# A nanobody against a DUF2958 protein, substitution by substitution

The starting design was a 126-residue nanobody (VHH) modelled against a DUF2958 domain-containing protein from Bacillota.

Target sequence, possibly a single domain of the protein: MVKLMTKRIEQSLLQHPLSSQNGKGFNAEIAVMFYNSEGPGTWILTEGEKQENGDWLLFGYCCIWEWEWGYVMLSELEELEFSIKEFKDAAGRKVKEYV

Starting nanobody: QVQLVETGGGLVQPGGSLRLSCTASGFTFSDYATRWVRQAPGKGLEWLSGITAIYGKTTYADSVKGRFTISRDNAKNTLYLQMNSLQPDDTAVYFCAASRNVVLPGLEDPENYQYWGQGTQVTVSS

A model of the two together, with the target as the first chain:
Amino acid sequence: MVKLMTKRIEQSLLQHPLSSQNGKGFNAEIAVMFYNSEGPGTWILTEGEKQENGDWLLFGYCCIWEWEWGYVMLSELEELEFSIKEFKDAAGRKVKEYV
Amino acid sequence: QVQLVETGGGLVQPGGSLRLSCTASGFTFSDYATRWVRQAPGKGLEWLSGITAIYGKTTYADSVKGRFTISRDNAKNTLYLQMNSLQPDDTAVYFCAASRNVVLPGLEDPENYQYWGQGTQVTVSS
């Protein structure tokens, strides 16, 4: 199991709570981007909220086989083990820079 | 049937230029991010450049930045690589690839998650 949360990512997500970027679409600012280094999967996450159990509910533009706007739990990404990595240069940029 | 076909390879002198083309069929080309990758003799795959599907954002490996230019023409279902100032160590088989994922510098998807061409040989020699 890989740990994906860092203090920098947490601070970024706190600036973009769930629903804070409604209506922006591809102009939304990226809070964190993850990608699968060994298979399909890209998660361009624009919003998040820490849950009572310490997990994070994340929202963004995501693709395993098809691109869609949707939600994912941070723990679900961490269960993909060592293949999920952060693309750090994306934070603060807009989704449209990567699609 | 999905197909990517590279053309434009060949023999060129050091300092010369080539333009590679990659023509796609069997899928909606404009929905896919596309990239160029090469394999020199006895070496692994080297990612060179990518271009995103919707906004056409381009990225380049440091080894080719300033010398190579990626572009695409969705009306012709074709990806291009303009290669200038070629040197002998650019000798390789050049492949195009297409994926629904994003194009990130230095990253490539596993084979079963993207479509690949058969490759075109580029040889830079006197």

All structures and outcomes here came from computation, and no affinity was measured. Residues are numbered sequentially along each chain, not by an antibody scheme.

The nanobody engaged the target through two loops. In CDR2, Thr52, Ile54, Tyr55 and Lys57 gathered around the target's Phe26 and its C-terminal stretch, Lys96 to Val99. CDR3 spread over a largely aromatic surface that included target Tyr35, Trp65, Trp67, Phe87 and Tyr98.

## Loop contacts with the target's C-terminus and aromatic surface

Trial 1 introduced p.Thr52His in CDR2 and brought a large predicted loss. The threonine had rested against target Tyr98 and Val99, hydrogen-bonding to the Val99 backbone. With histidine, the nanobody could not be placed reliably, perhaps because the ring was too bulky so close to the target's main chain.

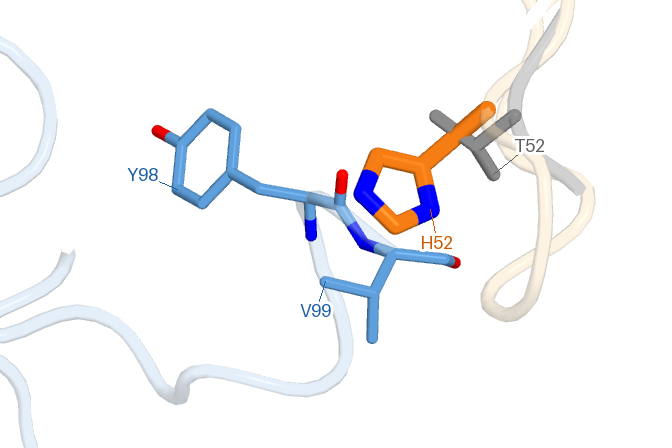
Close-up of p.Thr52His laid onto the earlier pose, with the old side chain gray, the new one orange, and target Tyr98 and Val99 blue. Here and below, any dashes link polar atoms that lie close in one sampled model; some don't hold up in repeat predictions, and the text doesn't count them.

Trial 2, p.Arg100Leu in CDR3, scored far above the starting design. Arginine had formed a salt bridge with target Glu66. Leucine gave that up and packed against target Cys63, keeping the backbone hydrogen bond to Trp67, while binder Tyr113 lost contact with target Gly39 and Pro40. Exposed salt bridges compete with water, so burying a compact hydrophobic side chain may have been worth more. This variant became the incumbent, the best design so far and the base for further substitutions.

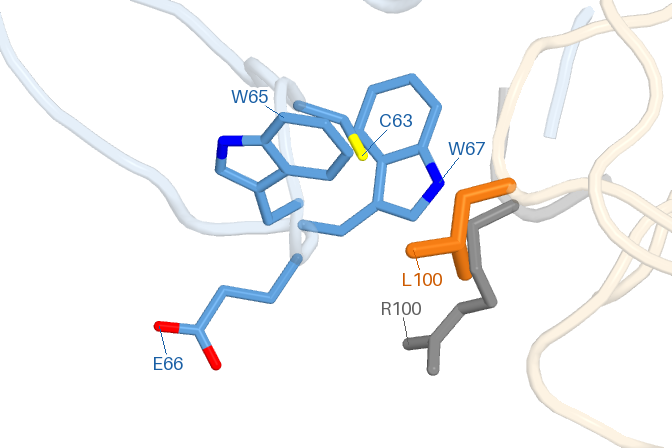
The p.Arg100Leu substitution beside target Cys63, Trp65, Glu66 and Trp67.

In trial 3, p.Pro105Met was predicted to be deleterious. This CDR3 proline had only grazed target Phe87, and methionine found no lasting partner. The contacts explained little, although proline's rigid ring may have helped shape the loop.

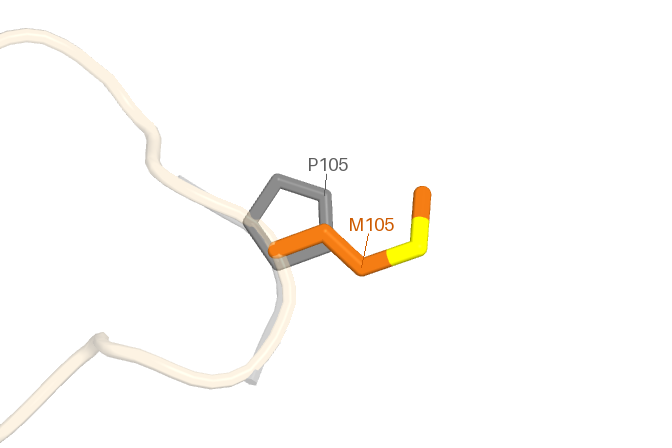
The p.Pro105Met substitution, with no target residue near enough to be drawn.

Trial 4 made p.Tyr55Leu in CDR2, and the modelled interaction became much weaker. Tyrosine had lain against target Phe26, Lys96 and Val99, with a main-chain hydrogen bond to Val99. The leucine variant yielded no dependable complex. Since leucine is also hydrophobic, the site probably depended on tyrosine's reach or flat ring.

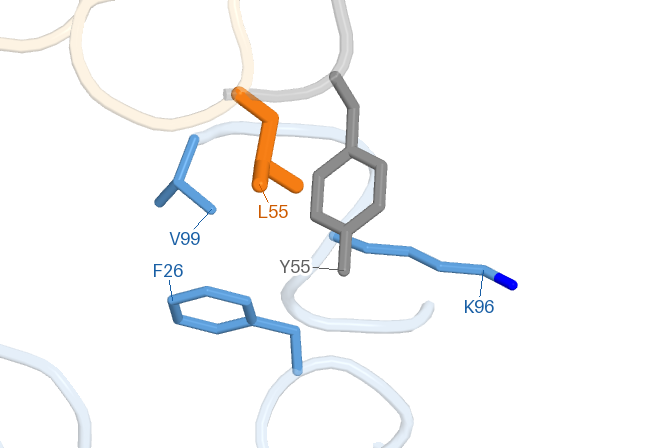
The p.Tyr55Leu substitution with target Phe26, Lys96 and Val99.

Next door, p.Ile54Asn in trial 5 scored far below the incumbent. Isoleucine had made nonpolar contact with target Phe26 and Val99, whereas the variant had no trustworthy binding mode. An amide is costly to strip of water, and these two side chains presumably offered it little in return.

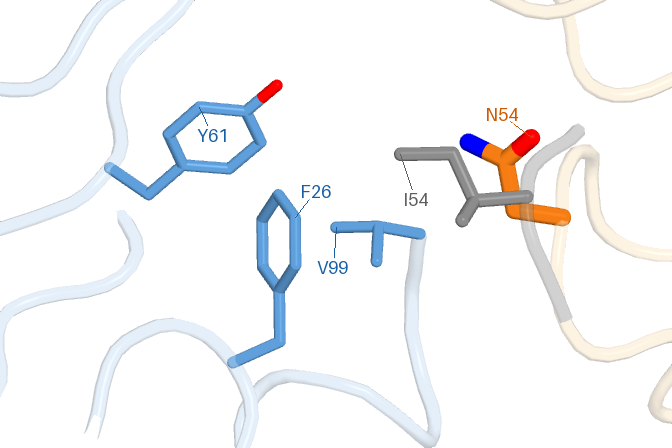
The p.Ile54Asn substitution with target Phe26, Tyr61 and Val99.

Trial 6 tested p.Leu104Trp in CDR3, and predicted affinity decreased. Leucine had touched target Tyr35, Phe87 and Tyr98. Tryptophan kept only Tyr98, adding a hydrogen bond between their backbones, and the nanobody shifted. Binder Asn101 gained a backbone hydrogen bond to target Thr42 and contact with Cys63, and binder Val103 reached target Trp67. However, binder Thr52 left target Tyr98, and binder Val102 left target Thr42 and Trp67. Making room for the indole apparently cost more than the new contacts repaid.

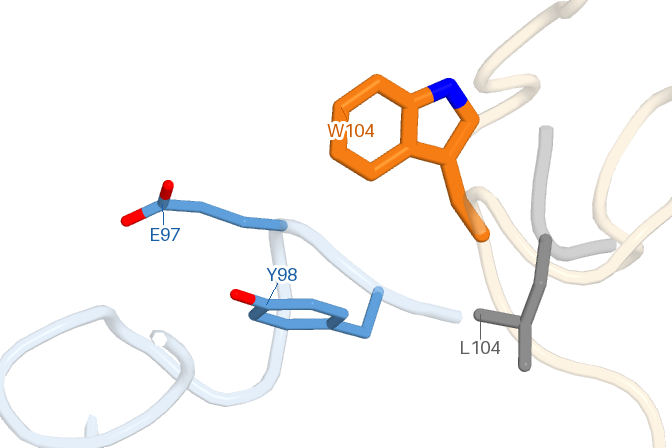
The p.Leu104Trp substitution near target Glu97 and Tyr98, with the old binder laid onto the new pose.

## The patches at target Phe26 and Cys63

Trial 7, p.Tyr55Ile, was predicted to be strongly deleterious. Where tyrosine had spanned target Phe26, Lys96 and Val99, isoleucine left the docking uncertain. As with leucine, a short branched side chain seemed a poor stand-in for the ring.

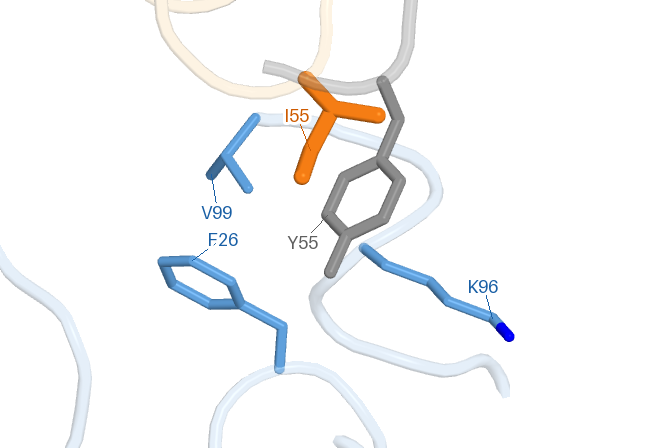
The p.Tyr55Ile substitution with target Phe26, Lys96 and Val99.

Trial 8 combined p.Tyr55Leu, p.Leu100Arg and p.Asn112Asp, for a large predicted loss. These replaced the binder's ring at target Phe26, its leucine at target Cys63, and an asparagine hydrogen-bonded to the backbone of target Gly39. No reliable complex emerged. Leu55 and Arg100 had each fared poorly before, so the effect of Asp112 could not be separated.

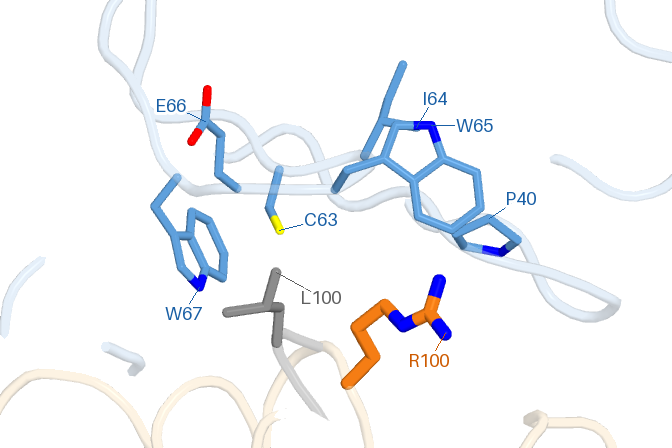
The p.Leu100Arg substitution with target Pro40 and Cys63 through Trp67.

With p.Leu100Tyr in trial 9, predicted affinity fell sharply. Leucine had sat against target Cys63 with its backbone bonded to Trp67, but the tyrosine variant could not be positioned with confidence. Taken with the arginine result, this suggested a site better suited to a medium aliphatic group than to a longer one with a polar tip.

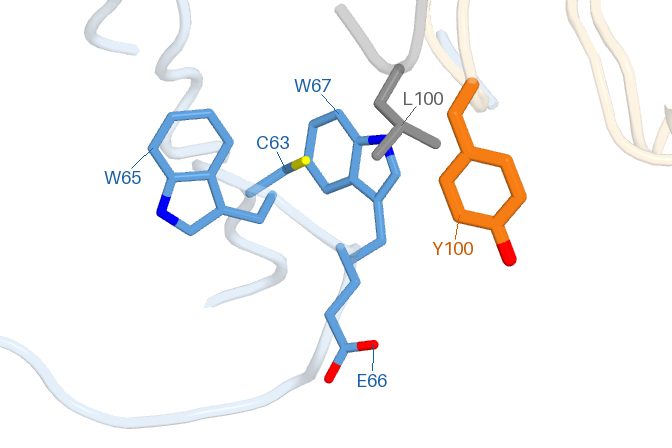
The p.Leu100Tyr substitution beside target Cys63, Trp65, Glu66 and Trp67.

## Around target Tyr98

Trial 10 made p.Val102Thr in CDR3 and produced a predicted gain. Valine had leaned on target Thr42 and Trp67. Threonine instead lay against target Tyr98 and hydrogen-bonded to its backbone. Binder Asn101 and Asn112 also gained hydrogen bonds to the target backbone, at Gly39 and Ser37 respectively. Threonine resembles valine with a hydroxyl in place of one methyl, so it plausibly added polar bonding without crowding the site. The new incumbent carried Leu100 and Thr102.

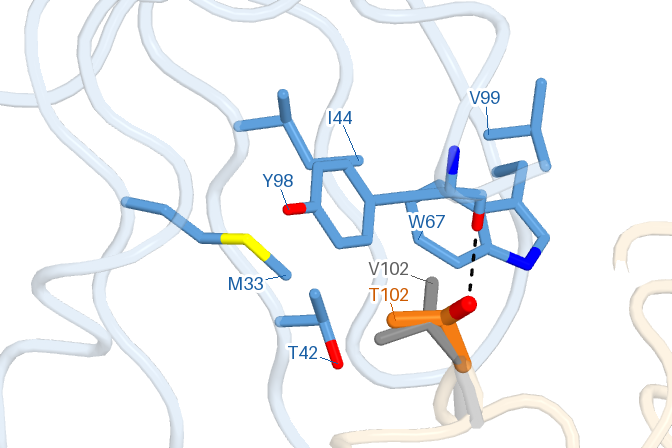
The p.Val102Thr substitution among target residues including Thr42, Trp67 and Tyr98.

Trial 11 joined p.Leu104Phe, p.Leu107Ile and p.Asn112Asp, and scored far below that incumbent. Binder position 104 traded target Tyr35 and Phe87 for Tyr98, while Ile107 kept leucine's contacts with Tyr35 and Phe87. Binder Asp112 touched target Gly39, losing asparagine's bond to Ser37 and contact with Glu38. Hydrogen bonds from binder Asn101 to target Gly39 and Thr42, and from binder Thr102 to target Tyr98, also disappeared. Phe104 echoed the earlier tryptophan, but no single substitution could be blamed.

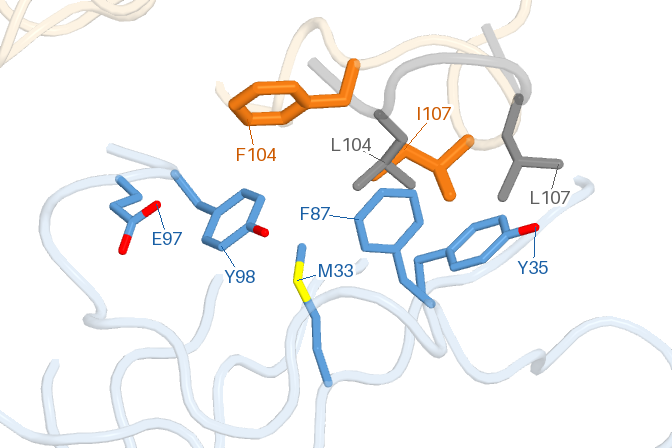
The p.Leu104Phe and p.Leu107Ile substitutions with target residues including Tyr35, Phe87 and Tyr98.

In trial 12, p.Thr52Ser made the modelled interaction much weaker. Threonine had contacted target Tyr98 and Val99 and bonded to the latter's backbone, while the serine variant found no convincing placement. Serine keeps the hydroxyl but lacks the methyl, which may have steadied the packing in this particular incumbent. The contacts did not account for so large a loss.

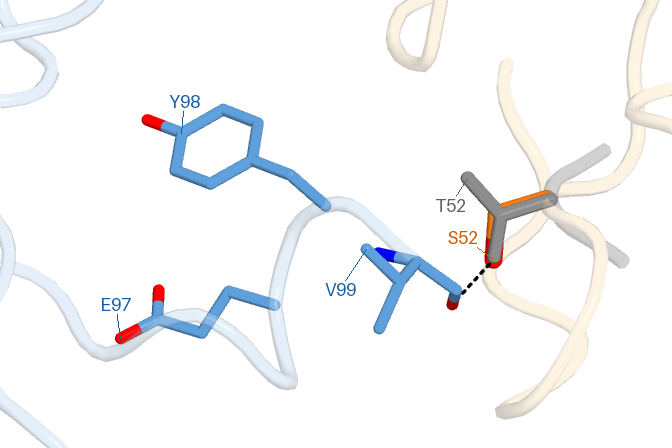
The p.Thr52Ser substitution beside target Glu97, Tyr98 and Val99.

## Across the CDR footprint

Trial 13 brought together p.Tyr55Ile, p.Thr102Val and p.Asn112Asp, and was predicted to be strongly deleterious. The original residues had engaged the target's Phe26 patch, Tyr98 backbone and Ser37 backbone respectively, and the variant's geometry was too uncertain to read. Ile55 alone had produced a similar result in trial 7, making it a likely contributor.

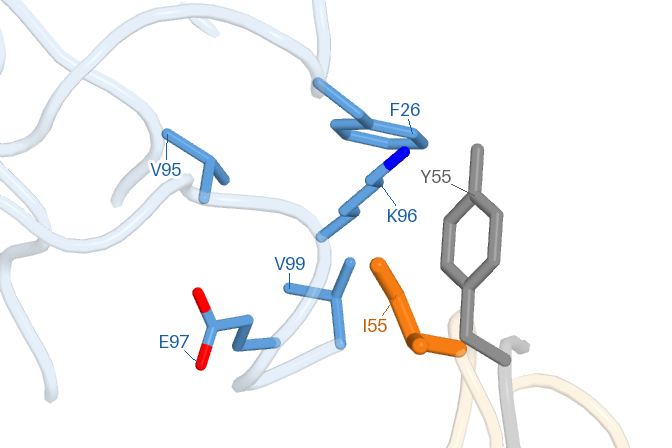
The p.Tyr55Ile substitution laid onto the earlier pose, near target residues including Phe26, Lys96 and Val99.

Trial 14 altered CDR3 with p.Leu100Arg, p.Leu104Trp and p.Pro105Arg, and predicted affinity decreased steeply. In the incumbent, Leu100 had covered target Cys63 and Trp65, Leu104 had met target Tyr35 and Phe87, and Pro105 had also rested on Phe87. No credible arrangement was found for the variant. Added bulk and charge probably suited these largely nonpolar contacts poorly, though each substitution's share was unknown.

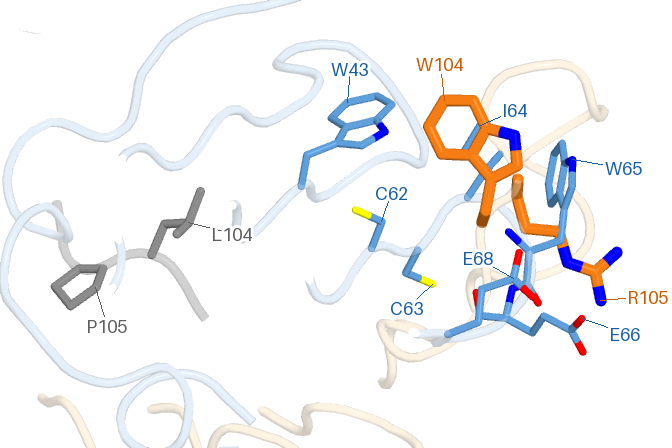
The p.Leu104Trp and p.Pro105Arg substitutions laid onto the earlier pose, with target residues including Trp43, Cys63, Trp65 and Glu66.

Trial 15 applied p.Tyr55Ile alone, now alongside Thr102, and gave a large predicted loss. Tyrosine's contacts with target Phe26, Lys96 and Val99 again gave way to an unreliable model. The gain in CDR3 had apparently not made this CDR2 ring dispensable.

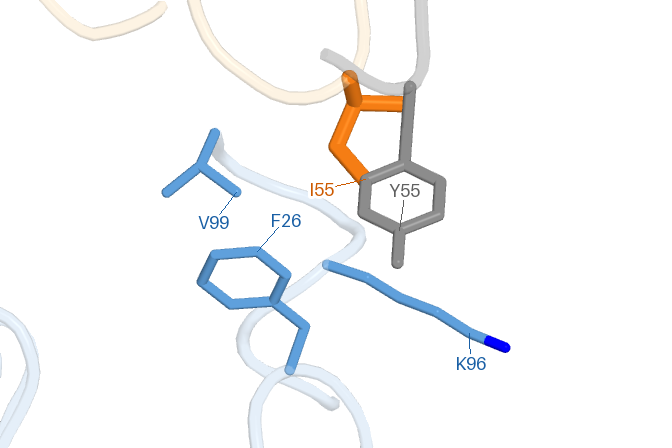
The p.Tyr55Ile substitution beside target Phe26, Lys96 and Val99.

Trial 16, comprising p.Thr102Lys, p.Pro105Leu and p.Asp109Glu, scored far below the incumbent. Binder Thr102 had bonded to target Tyr98 and binder Pro105 had touched target Phe87, while Asp109 had no consistent partner. The variant could not be docked with any certainty. A long, charged lysine in a site that had accommodated valine and threonine was a plausible cause, but was not tested alone.

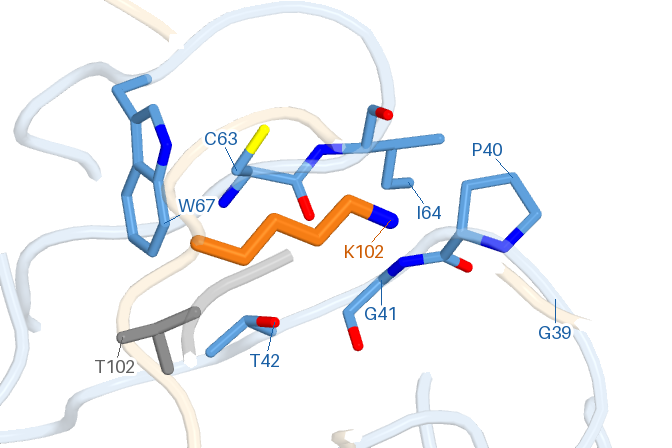
The p.Thr102Lys substitution laid onto the earlier pose, with target residues including Pro40, Thr42, Cys63 and Trp67.

Trial 17 combined p.Thr34Met, p.Thr52Ser and p.Thr102Val, and was predicted to be beneficial. Position 34, in CDR1, made no persistent target contact as either residue. Binder Ser52 kept the packing and hydrogen bond at target Val99 but no longer touched Tyr98. Binder Val102 gave up threonine's hydrogen bond and nestled among target Thr42, Trp67 and Tyr98.

The contacts did not explain the gain, since Ser52 and Val102 had each scored below threonine in single comparisons. Met34 may have changed how the loops were supported, or the substitutions may have worked only together. All three passed into the new incumbent.

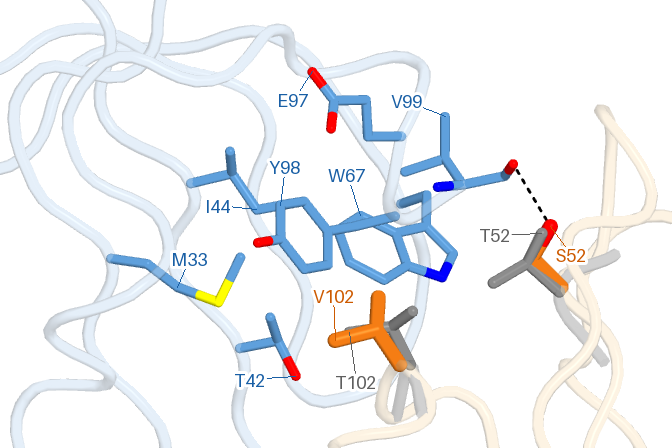
The p.Thr102Val and p.Thr52Ser substitutions with target residues including Thr42, Trp67, Tyr98 and Val99.

## The whole interface

The design from trial 17 was the best overall and scored far above the start. It carried p.Thr34Met, p.Thr52Ser and p.Arg100Leu, with position 102 back at its original valine.

Final nanobody: QVQLVETGGGLVQPGGSLRLSCTASGFTFSDYAMRWVRQAPGKGLEWLSGISAIYGKTTYADSVKGRFTISRDNAKNTLYLQMNSLQPDDTAVYFCAASLNVVLPGLEDPENYQYWGQGTQVTVSS

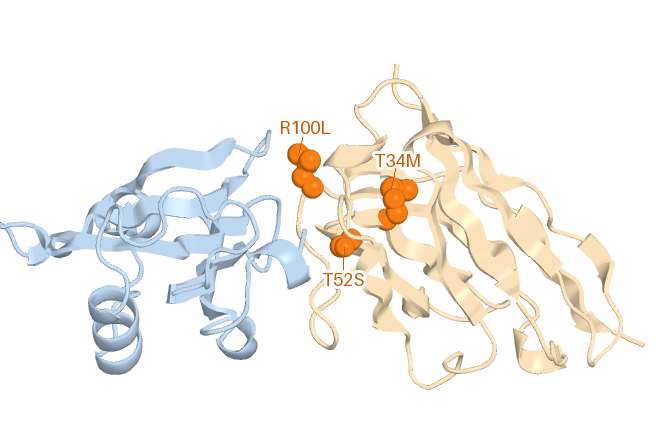
The final complex, with the target pale blue, the binder pale orange, and side chains that differ from the start as orange spheres.

In CDR2, the predictions favored hydrophobic Ile54 and aromatic Tyr55 against target Phe26 and Val99, plus a small hydroxyl-bearing residue at 52 to bond with the Val99 backbone. Threonine served there, whereas serine scored well only alongside Met34 and Val102.

In CDR3, they favored modestly sized side chains against the target's aromatic surface. Leucine at 100, facing target Cys63 and Trp65, gave the largest predicted gain. Position 102 suited valine or threonine, and leucine at 104 maintained contact with target Tyr35 and Phe87, with proline preferred at 105. Binder Leu107 shared that patch, and binder Asn101 and Asn112 hydrogen-bonded to the target's Ser37 to Thr42 stretch, although none of these three was varied alone.

The predictions argued against histidine at binder position 52, asparagine at 54, branched aliphatic residues at 55, arginine or tyrosine at 100 and tryptophan at 104. Phenylalanine at 104, lysine at 102 and aspartate at 112 appeared only in low-scoring combinations, so the case against them was weaker. Overall, the modelled target favored snug nonpolar packing and hydrogen bonds to its backbone over added bulk or charge.